# A minibinder against an Emiliania huxleyi cytidyltransferase-like protein

A tyrosine on a β-strand is the landmark of this site on the cytidyltransferase-like domain-containing protein of Emiliania huxleyi. Helices and loops carrying both nonpolar and charged side chains lie around it. All structures and binding effects described here were inferred by computation, and none was observed experimentally.

Target sequence: MEWPGSSAKKVLVSGCFDLLHSGHVEFFQEAATLGELYVRIGTSDNVQALKGRAPMYSDEERLFMVRQIKGVHNAALSVGSGRFDFVEDAKELRPDIYFVNDDASQLEERMSLFEKARFSRDRSET

Starting 70-residue minibinder: MRELVRKLRQYLDSGAFRPVIYLGENWEKFIDFLEYLAENHPDASPEEILQMLAEFAEENGIEIEFRRRR

Predicted complex (target, then binder):
Amino acid sequence: MEWPGSSAKKVLVSGCFDLLHSGHVEFFQEAATLGELYVRIGTSDNVQALKGRAPMYSDEERLFMVRQIKGVHNAALSVGSGRFDFVEDAKELRPDIYFVNDDASQLEERMSLFEKARFSRDRSET
Amino acid sequence: MRELVRKLRQYLDSGAFRPVIYLGENWEKFIDFLEYLAENHPDASPEEILQMLAEFAEENGIEIEFRRRR
């Protein structure tokens, strides 16, 4: 792979990656089967601006945890902002593949938050 | 295009199939497309964005593969 003429594909993934779980790990590992996986992580400030709340964990904590996942070739905080905060990073990376992540599909996370809130209310009534 | 939109909608609703966008030489067109969305459709819903993505991909011959999630 490191020889002259190597053409490893660059795979780009973006997201918040707060509260990592097995689903994120499986996503990264599948993405890594397609080539060298580059992860770009939305900053707390950008997430706050877009969603009205900051992530549970800091930028540094989320970055550190993502870097520990087997299959991640490179990870950094996104340098941009807005809905597509990875655009400036992508201009330098010139990715061959963009693998759509969990940020575009938040149904499972929303359902979990609703159930968590409901259970918490029920316990306080006891 | 209808099939592509249906599959993207299915991803949005359940996450059962993950879109893989093969950019290749078209990575710059993809970036231009995202910048266009941010400037001209800042309030677009995720569904509207995926619909526009499907149209963009078909117009530019960009392949989107759907991989089954485990």

The binder's first strand initially paired with the target's strand at Tyr98 and Val100, while its second helix lay across target residues Phe84 to Arg94. Each trial made replacements in the template, meaning the best design up to that point.

## 1. Phe30 to Tyr

Phe30, on the binder's second helix, packed against the target's Tyr98. Replacing it with Tyr gave a far poorer predicted binder. The ring still met Tyr98, so the contacts alone did not explain the drop. One possibility is that the added hydroxyl was costly to bury.

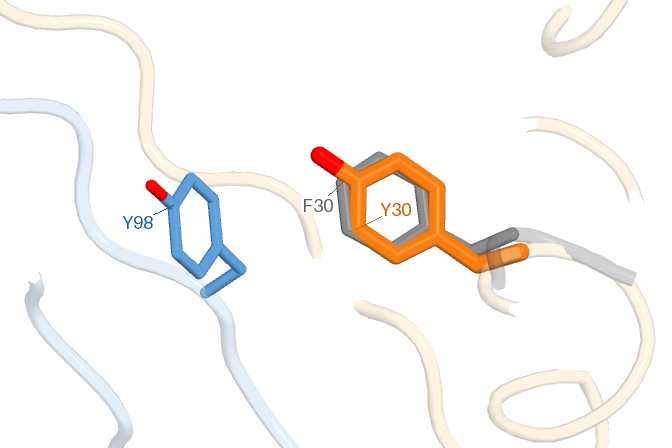
Phe30 to Tyr beside the target's Tyr98, with the old side chain in gray, the new one in orange and target residues in blue. Dashes in these pictures mark polar contacts in a single prediction; some don't hold up in repeat predictions, and the text doesn't count them.

## 2. Ser14 to Asp and Glu35 to Tyr

Ser14, on the first helix, had no steady target contact. Glu35, on the second, packed on the target's Val87 and formed a salt bridge with Lys91, close to the like-charged Glu88. Together the replacements made a poorer predicted binder.

Tyr35 packed on Val87 and Lys91 and hydrogen-bonded to Glu88 and Lys91, while Asp14 found no steady partner. The lost salt bridge may have mattered, but either replacement could have been responsible.

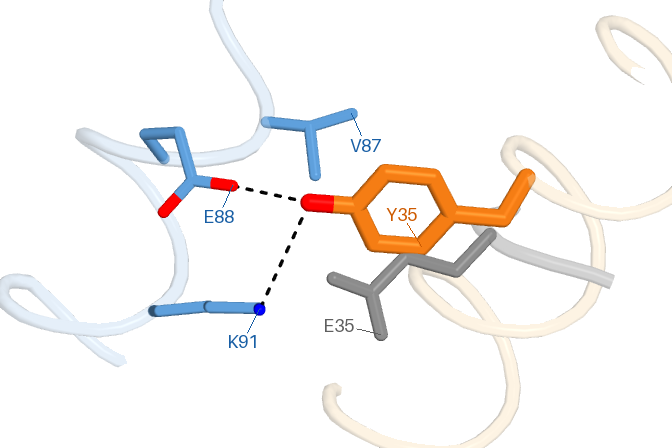
Glu35 to Tyr with the target's Val87, Glu88 and Lys91.

## 3. Leu37 to Lys

Leu37, on the second helix, rested against the target's Phe84. The Lys variant was a poorer predicted binder and had no steady target contact at this position. The aromatic surface probably suited a branched hydrocarbon better than a flexible, charged side chain that favors water.

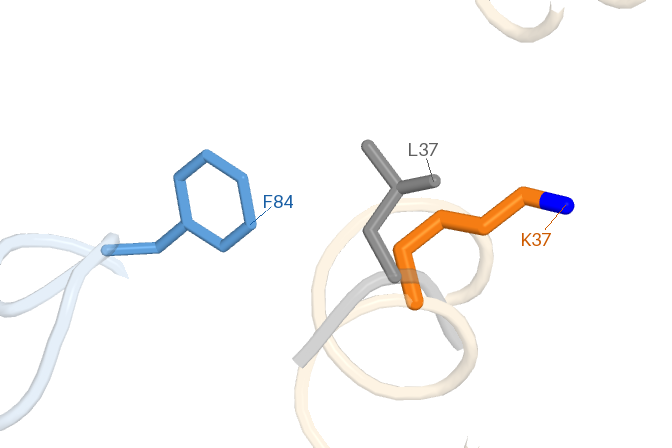
Leu37 to Lys near the target's Phe84.

## 4. Pro19 to Met

Pro19, in the first strand, packed on the target's Val100 and shared a backbone hydrogen bond with it. Met produced a far better predicted binder, which became the template.

Both contacts persisted, and the strand pairing lengthened. The binder's Phe17 gained packing and a backbone hydrogen bond with the target's Asp102, and its Arg18 packed on the target's Asn101, although binder residues Tyr11 and Ile21 lost their packing on Val100. Proline restricts the backbone and lacks an amide hydrogen, so removing it probably let the strand settle along the target.

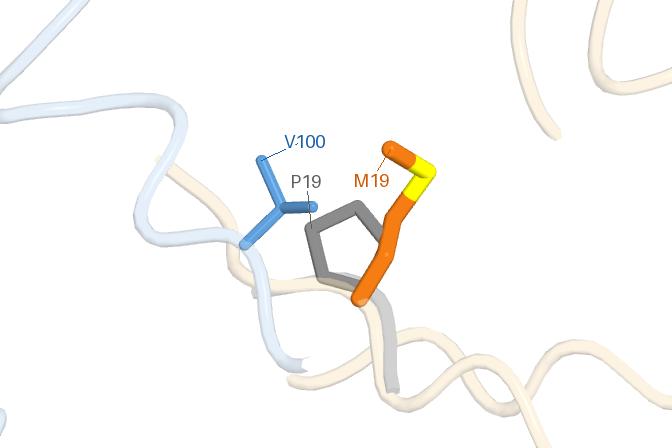
Pro19 to Met beside the target's Val100.

## 5. Arg67 to Asn

In the template, Arg67 on the second strand formed a salt bridge with the target's Glu30. With Asn there, the design was a far poorer predicted binder. A hydrogen bond to Glu30 remained, but the binder's Val20 lost its packing on the target's Ile97. A short, neutral amide was apparently no substitute for arginine's reach and charge.

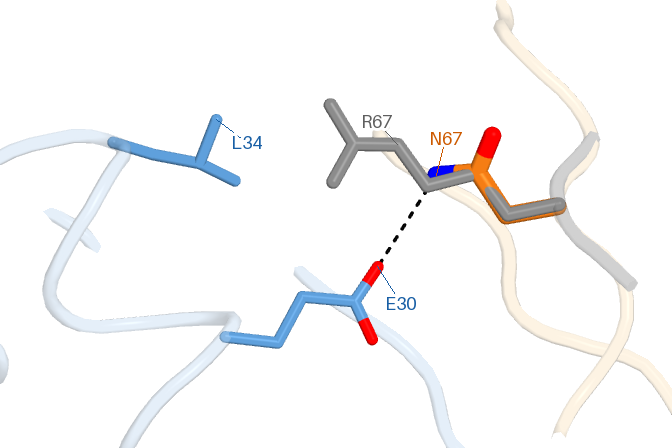
Arg67 to Asn with the target's Glu30 and Leu34.

## 6. Ala16 to Gly and Leu23 to Ile

Ala16, in the loop before the first strand, only grazed the target's Asp103. Leu23, just after that strand, packed on the target's Pro95 and Asp96 and made a backbone hydrogen bond to Asp96. The pair yielded a poorer predicted binder.

Ile23 kept the Asp96 contacts but traded Pro95 for Tyr98, and Gly16 brushed the target from Asp102 to Ala104. Either isoleucine's different branching or glycine's flexibility could have been the cause.

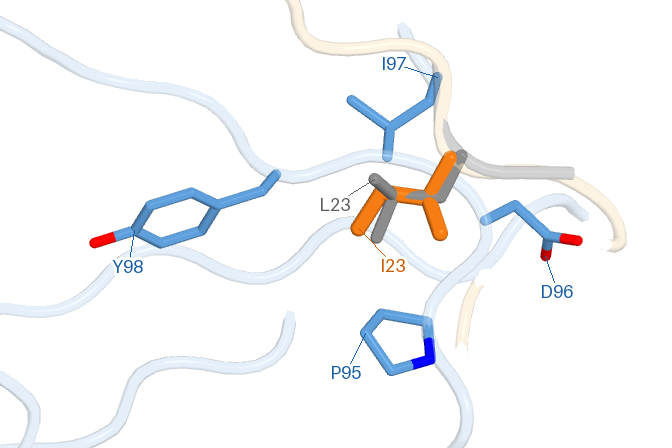
Leu23 to Ile with the target's Pro95, Asp96, Ile97 and Tyr98, the old binder superimposed on the new pose.

## 7. Tyr22 to His

Tyr22, at the end of the first strand, packed on the target's Ile97. His left the design neither a better nor a poorer predicted binder, and the template was kept. The smaller ring made only glancing contact with the target's Asp96 and Ile97, suggesting that close packing here contributed little.

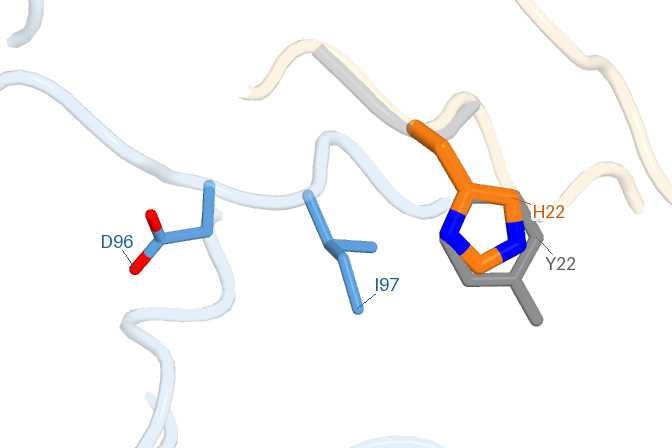
Tyr22 to His near the target's Asp96 and Ile97.

## 8. Tyr22 to Phe

The same Tyr22, lying against the target's Ile97, was next replaced with Phe. The result was a comparable predicted binder and was not adopted. Phe preserved the packing, so the hydroxyl seemed dispensable. Elsewhere, the binder's Arg69 lost a salt bridge to the target's Asp103 at no evident cost.

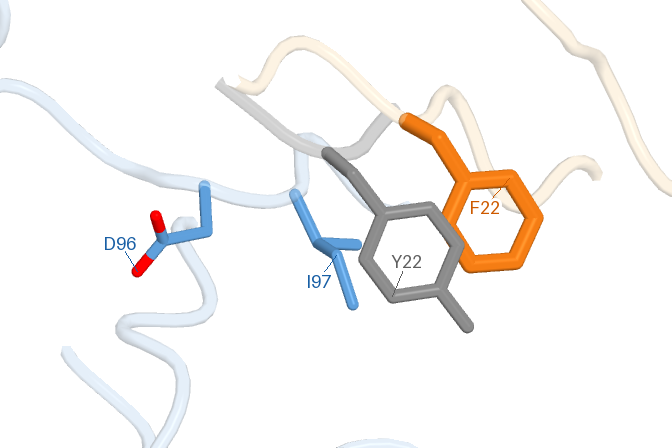
Tyr22 to Phe alongside the target's Asp96 and Ile97.

## 9. Leu12 to Gln

The binder's Leu12, on the first helix, had no lasting contact with the target. Gln gave an equally good predicted binder, and the template stood. The new side chain also stayed clear of the target, which probably explains the tolerance, though the binder's Met19 stopped packing on the target's Val100.

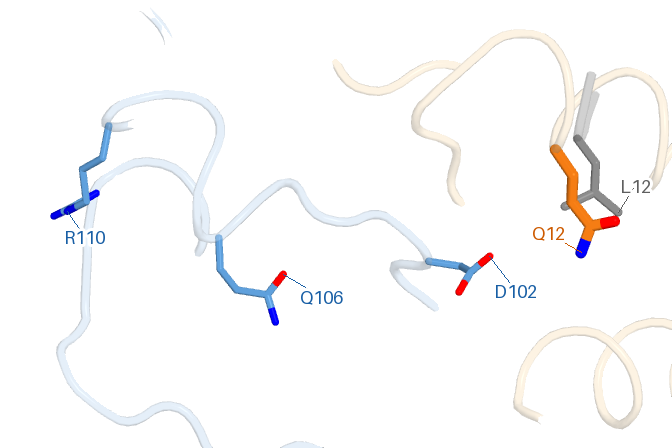
Leu12 to Gln in the binder, with the target's Asp102, Gln106 and Arg110.

## 10. Phe30 to Lys

Lys replaced the binder's Phe30, the ring lying against the target's Tyr98. A far poorer predicted binder resulted. Lys30 made no steady target contact, and the binder's Leu34 and Met19 came away from the target's Val87 and Val100, respectively. The binder's Trp27 did gain packing on the target's Lys91. Taken with the Tyr variant, this suggested that position 30 needed a wholly nonpolar side chain.

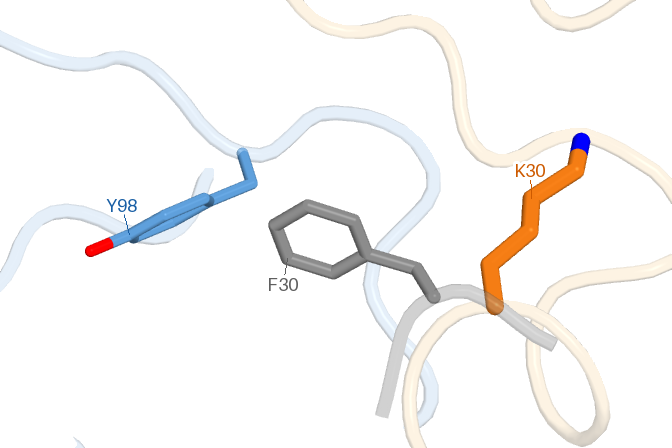
Phe30 to Lys next to the target's Tyr98.

## 11. Leu34 to Asp

The binder's Leu34, on the second helix, nestled against the target's Phe84, Phe86 and Val87. Asp made the design a far poorer predicted binder.

Asp34 touched the target's Phe84 and Phe114 instead. The binder's Ile31, Glu35 and Phe17 also lost their packing on the target's Ala90, Val87 and Asp102, respectively. A carboxylate is costly to strip of water, and placing one on this hydrophobic patch probably unseated the helix.

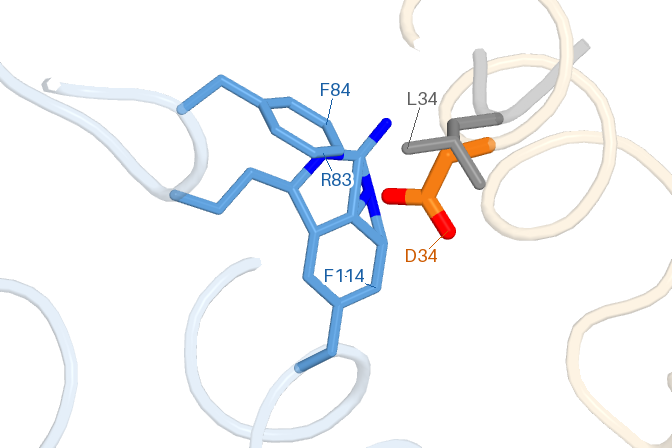
Leu34 to Asp in the binder, with the target's Arg83, Phe84 and Phe114 and the old binder overlaid on the new pose.

## 12. Met19 to Tyr

Met19 packed on the target's Val100 and paired with its backbone. The Tyr version was a poorer predicted binder. It retained both contacts and reached the target's Asp102, but the binder's Phe17 no longer packed on Asp102, nor its Val20 on the target's Ile97. The bulky ring may have crowded the neighboring strand residues.

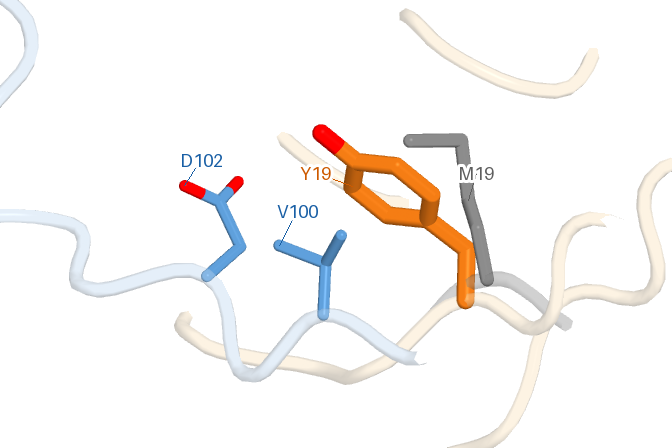
Met19 to Tyr with the target's Val100 and Asp102.

## 13. Leu50 to Phe and Arg69 to Gln

Leu50, on the third helix, lightly touched the target's Asp102. Arg69, near the C-terminus, packed on the target's Asp103 and formed a salt bridge with it. The double replacement was much the same as a predicted binder and was not carried forward.

Phe50 packed on the target's Val100 and Asp102, while Gln69 hydrogen-bonded to Asp103. Both changes may have been minor, or they may have offset each other.

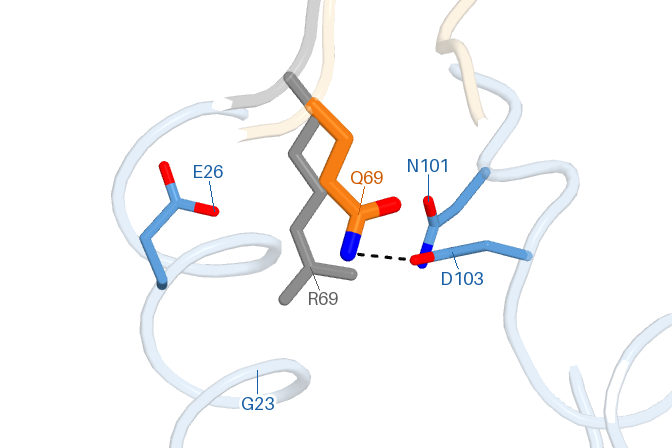
Arg69 to Gln with the target's Gly23, Glu26, Asn101 and Asp103.

## 14. Leu37 to Glu and Arg67 to Gly

Leu37 packed on the target's Phe84, and Arg67 formed the salt bridge to its Glu30. Replacing both gave a far poorer predicted binder. Glu37 scarcely reached Phe84, Gly67 had no steady target contact, and the binder's Val20 again left the target's Ile97. Each position had already proved sensitive alone, so both probably contributed.

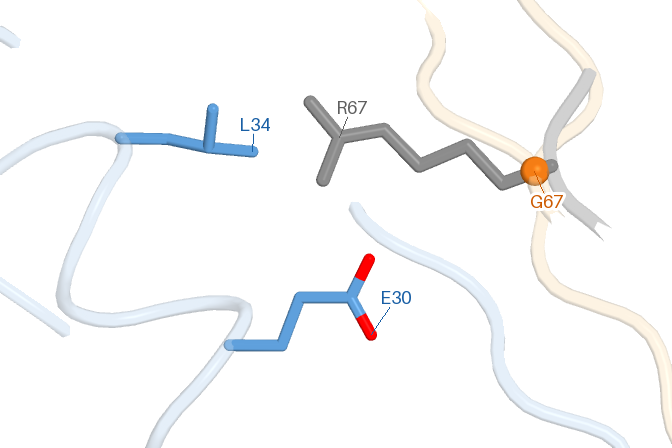
Arg67 to Gly near the target's Glu30 and Leu34.

## 15. Ile31 to Phe and Leu53 to Ile

Ile31, on the second helix, packed on the target's Val87, Ala90 and Lys91. Leu53, on the third, had no steady target contact. This combination was a better predicted binder, and both replacements entered the template.

Phe31 kept the old partners and extended to the target's Leu12, Phe86 and Pro95, while Ile53 stayed out of the interface. The binder's Trp27 gained packing on the target's Lys91, and its Asp32 formed a salt bridge with that lysine. The binder's Gly24 lost its backbone hydrogen bond to the target's Asp96, and its Met19 lost packing on Val100. Fuller occupation of a hydrophobic pocket is a plausible explanation, but neither replacement was tested alone.

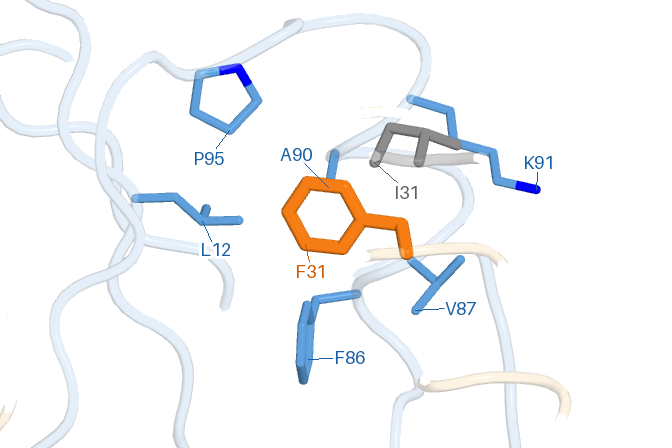
Ile31 to Phe among the target's Leu12, Phe86, Val87, Ala90, Lys91 and Pro95.

## 16. Glu35 to Leu

Glu35 still packed on the target's Val87 and formed a salt bridge with its Lys91. Leu gave an equivalent predicted binder, leaving the template unchanged. The packing survived and the salt bridge went. That bridge was apparently expendable in this template, perhaps because the binder's Asp32 could also pair with Lys91.

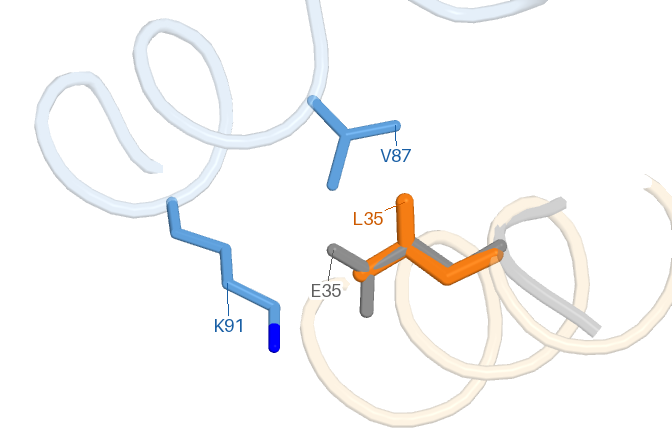
Glu35 to Leu beside the target's Val87 and Lys91.

## 17. Ala16 to Arg and Leu23 to Lys

Ala16 skimmed the target's Asp102 and Ala104. Leu23 packed on the target's Pro95 and Asp96 and paired with the Asp96 backbone. With both replaced, the design became a poorer predicted binder.

Arg16 only brushed Asp102, and Lys23 held Asp96 but lost Pro95. The binder's Trp27 shifted from the target's Lys91 and Arg94 to Tyr98 and the Pro95 backbone, and its Phe31 lost the target's Leu12. Both replacements tried at position 23 gave up Pro95, hinting that leucine fitted best, although each came with a change at position 16.

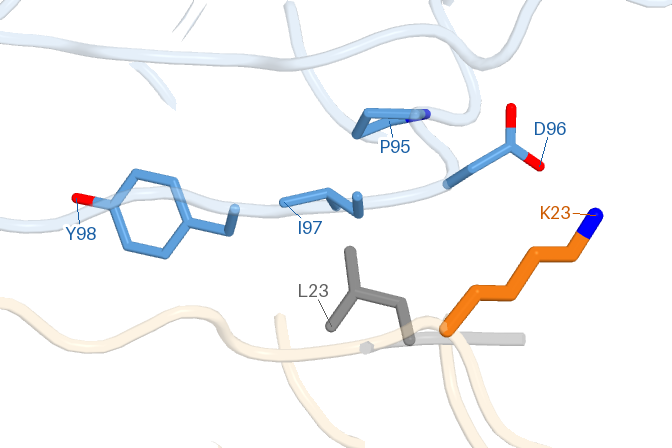
Leu23 to Lys with the target's Pro95, Asp96, Ile97 and Tyr98.

## 18. Glu35 to Trp and Ala44 to Trp

Glu35 contacted the target's Val87 and Lys91, and Ala44, in a loop, hydrogen-bonded through its backbone to the target's Arg83. The tryptophans made for a poorer predicted binder.

Trp44 kept the hydrogen bond, but Trp35 hardly touched Val87. The binder's Leu34 also lost Val87, and its Ile49 lost packing on Arg83. Since Leu had been tolerated at position 35, excess bulk at one or both positions seemed a likelier cause than the missing salt bridge.

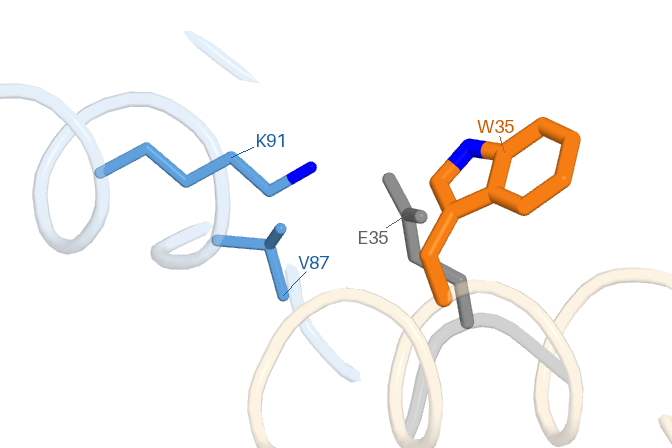
Glu35 to Trp near the target's Val87 and Lys91.

## 19. Met19 to Leu and Glu47 to Arg

In this template, Met19 held the target's Val100 only by a backbone hydrogen bond, and Glu47, on the third helix, had no steady target contact. The variant was about level with the template as a predicted binder and was not retained. Leu19 kept the bond, and Arg47 found no steady partner. This fitted the idea that backbone pairing mattered more at position 19 than methionine itself.

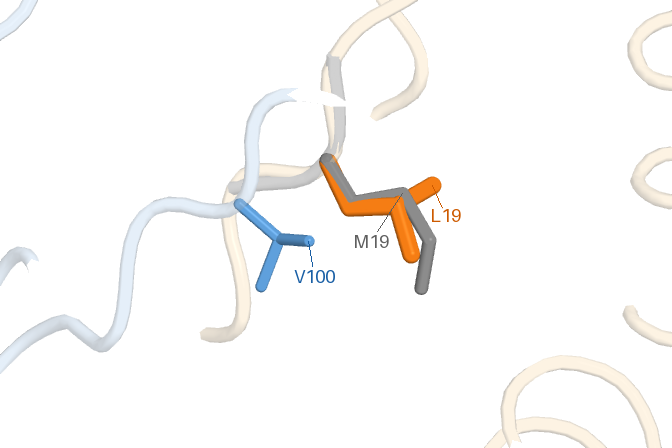
Met19 to Leu beside the target's Val100.

## The resulting design

The best design came from trial 15 and carried Pro19 to Met, Ile31 to Phe and Leu53 to Ile. It was a far better predicted binder than the starting design, and its interface was modelled with confidence.

Final sequence: MRELVRKLRQYLDSGAFRMVIYLGENWEKFFDFLEYLAENHPDASPEEILQMIAEFAEENGIEIEFRRRR

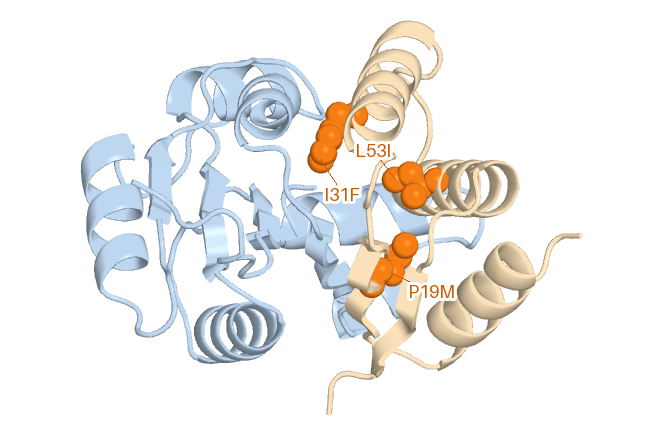
The whole final complex, with the target in pale blue, the binder in pale orange and side chains that differ from the start as orange spheres.

## What the target wants from a binder

The predictions favored a binder strand, residues 17 to 21 continuing to Leu23, paired along the target's backbone from Asp102 to Asp96. Position 19 did best with a flexible, nonaromatic side chain such as Met or Leu, and less well with Pro or Tyr.

They also favored a nonpolar face on the second helix: Phe30 against the target's Tyr98, Leu34 against its Phe84, Phe86 and Val87, and Leu37 near its Phe84. Phe31 filled the pocket between the target's Leu12, Phe86 and Pro95, though its benefit was seen only alongside Ile53. The clearest charge preference was for Arg67 opposite the target's Glu30. Binder positions 12 and 22 accepted the replacements tried, and position 35 accepted Leu.

The predictions argued against charge at binder positions 30, 34 and 37, even a hydroxyl at 30, and short, neutral residues at 67. More tentatively, since these changes came in pairs, they disfavored replacing Leu23 or placing large aromatics at 35 and 44.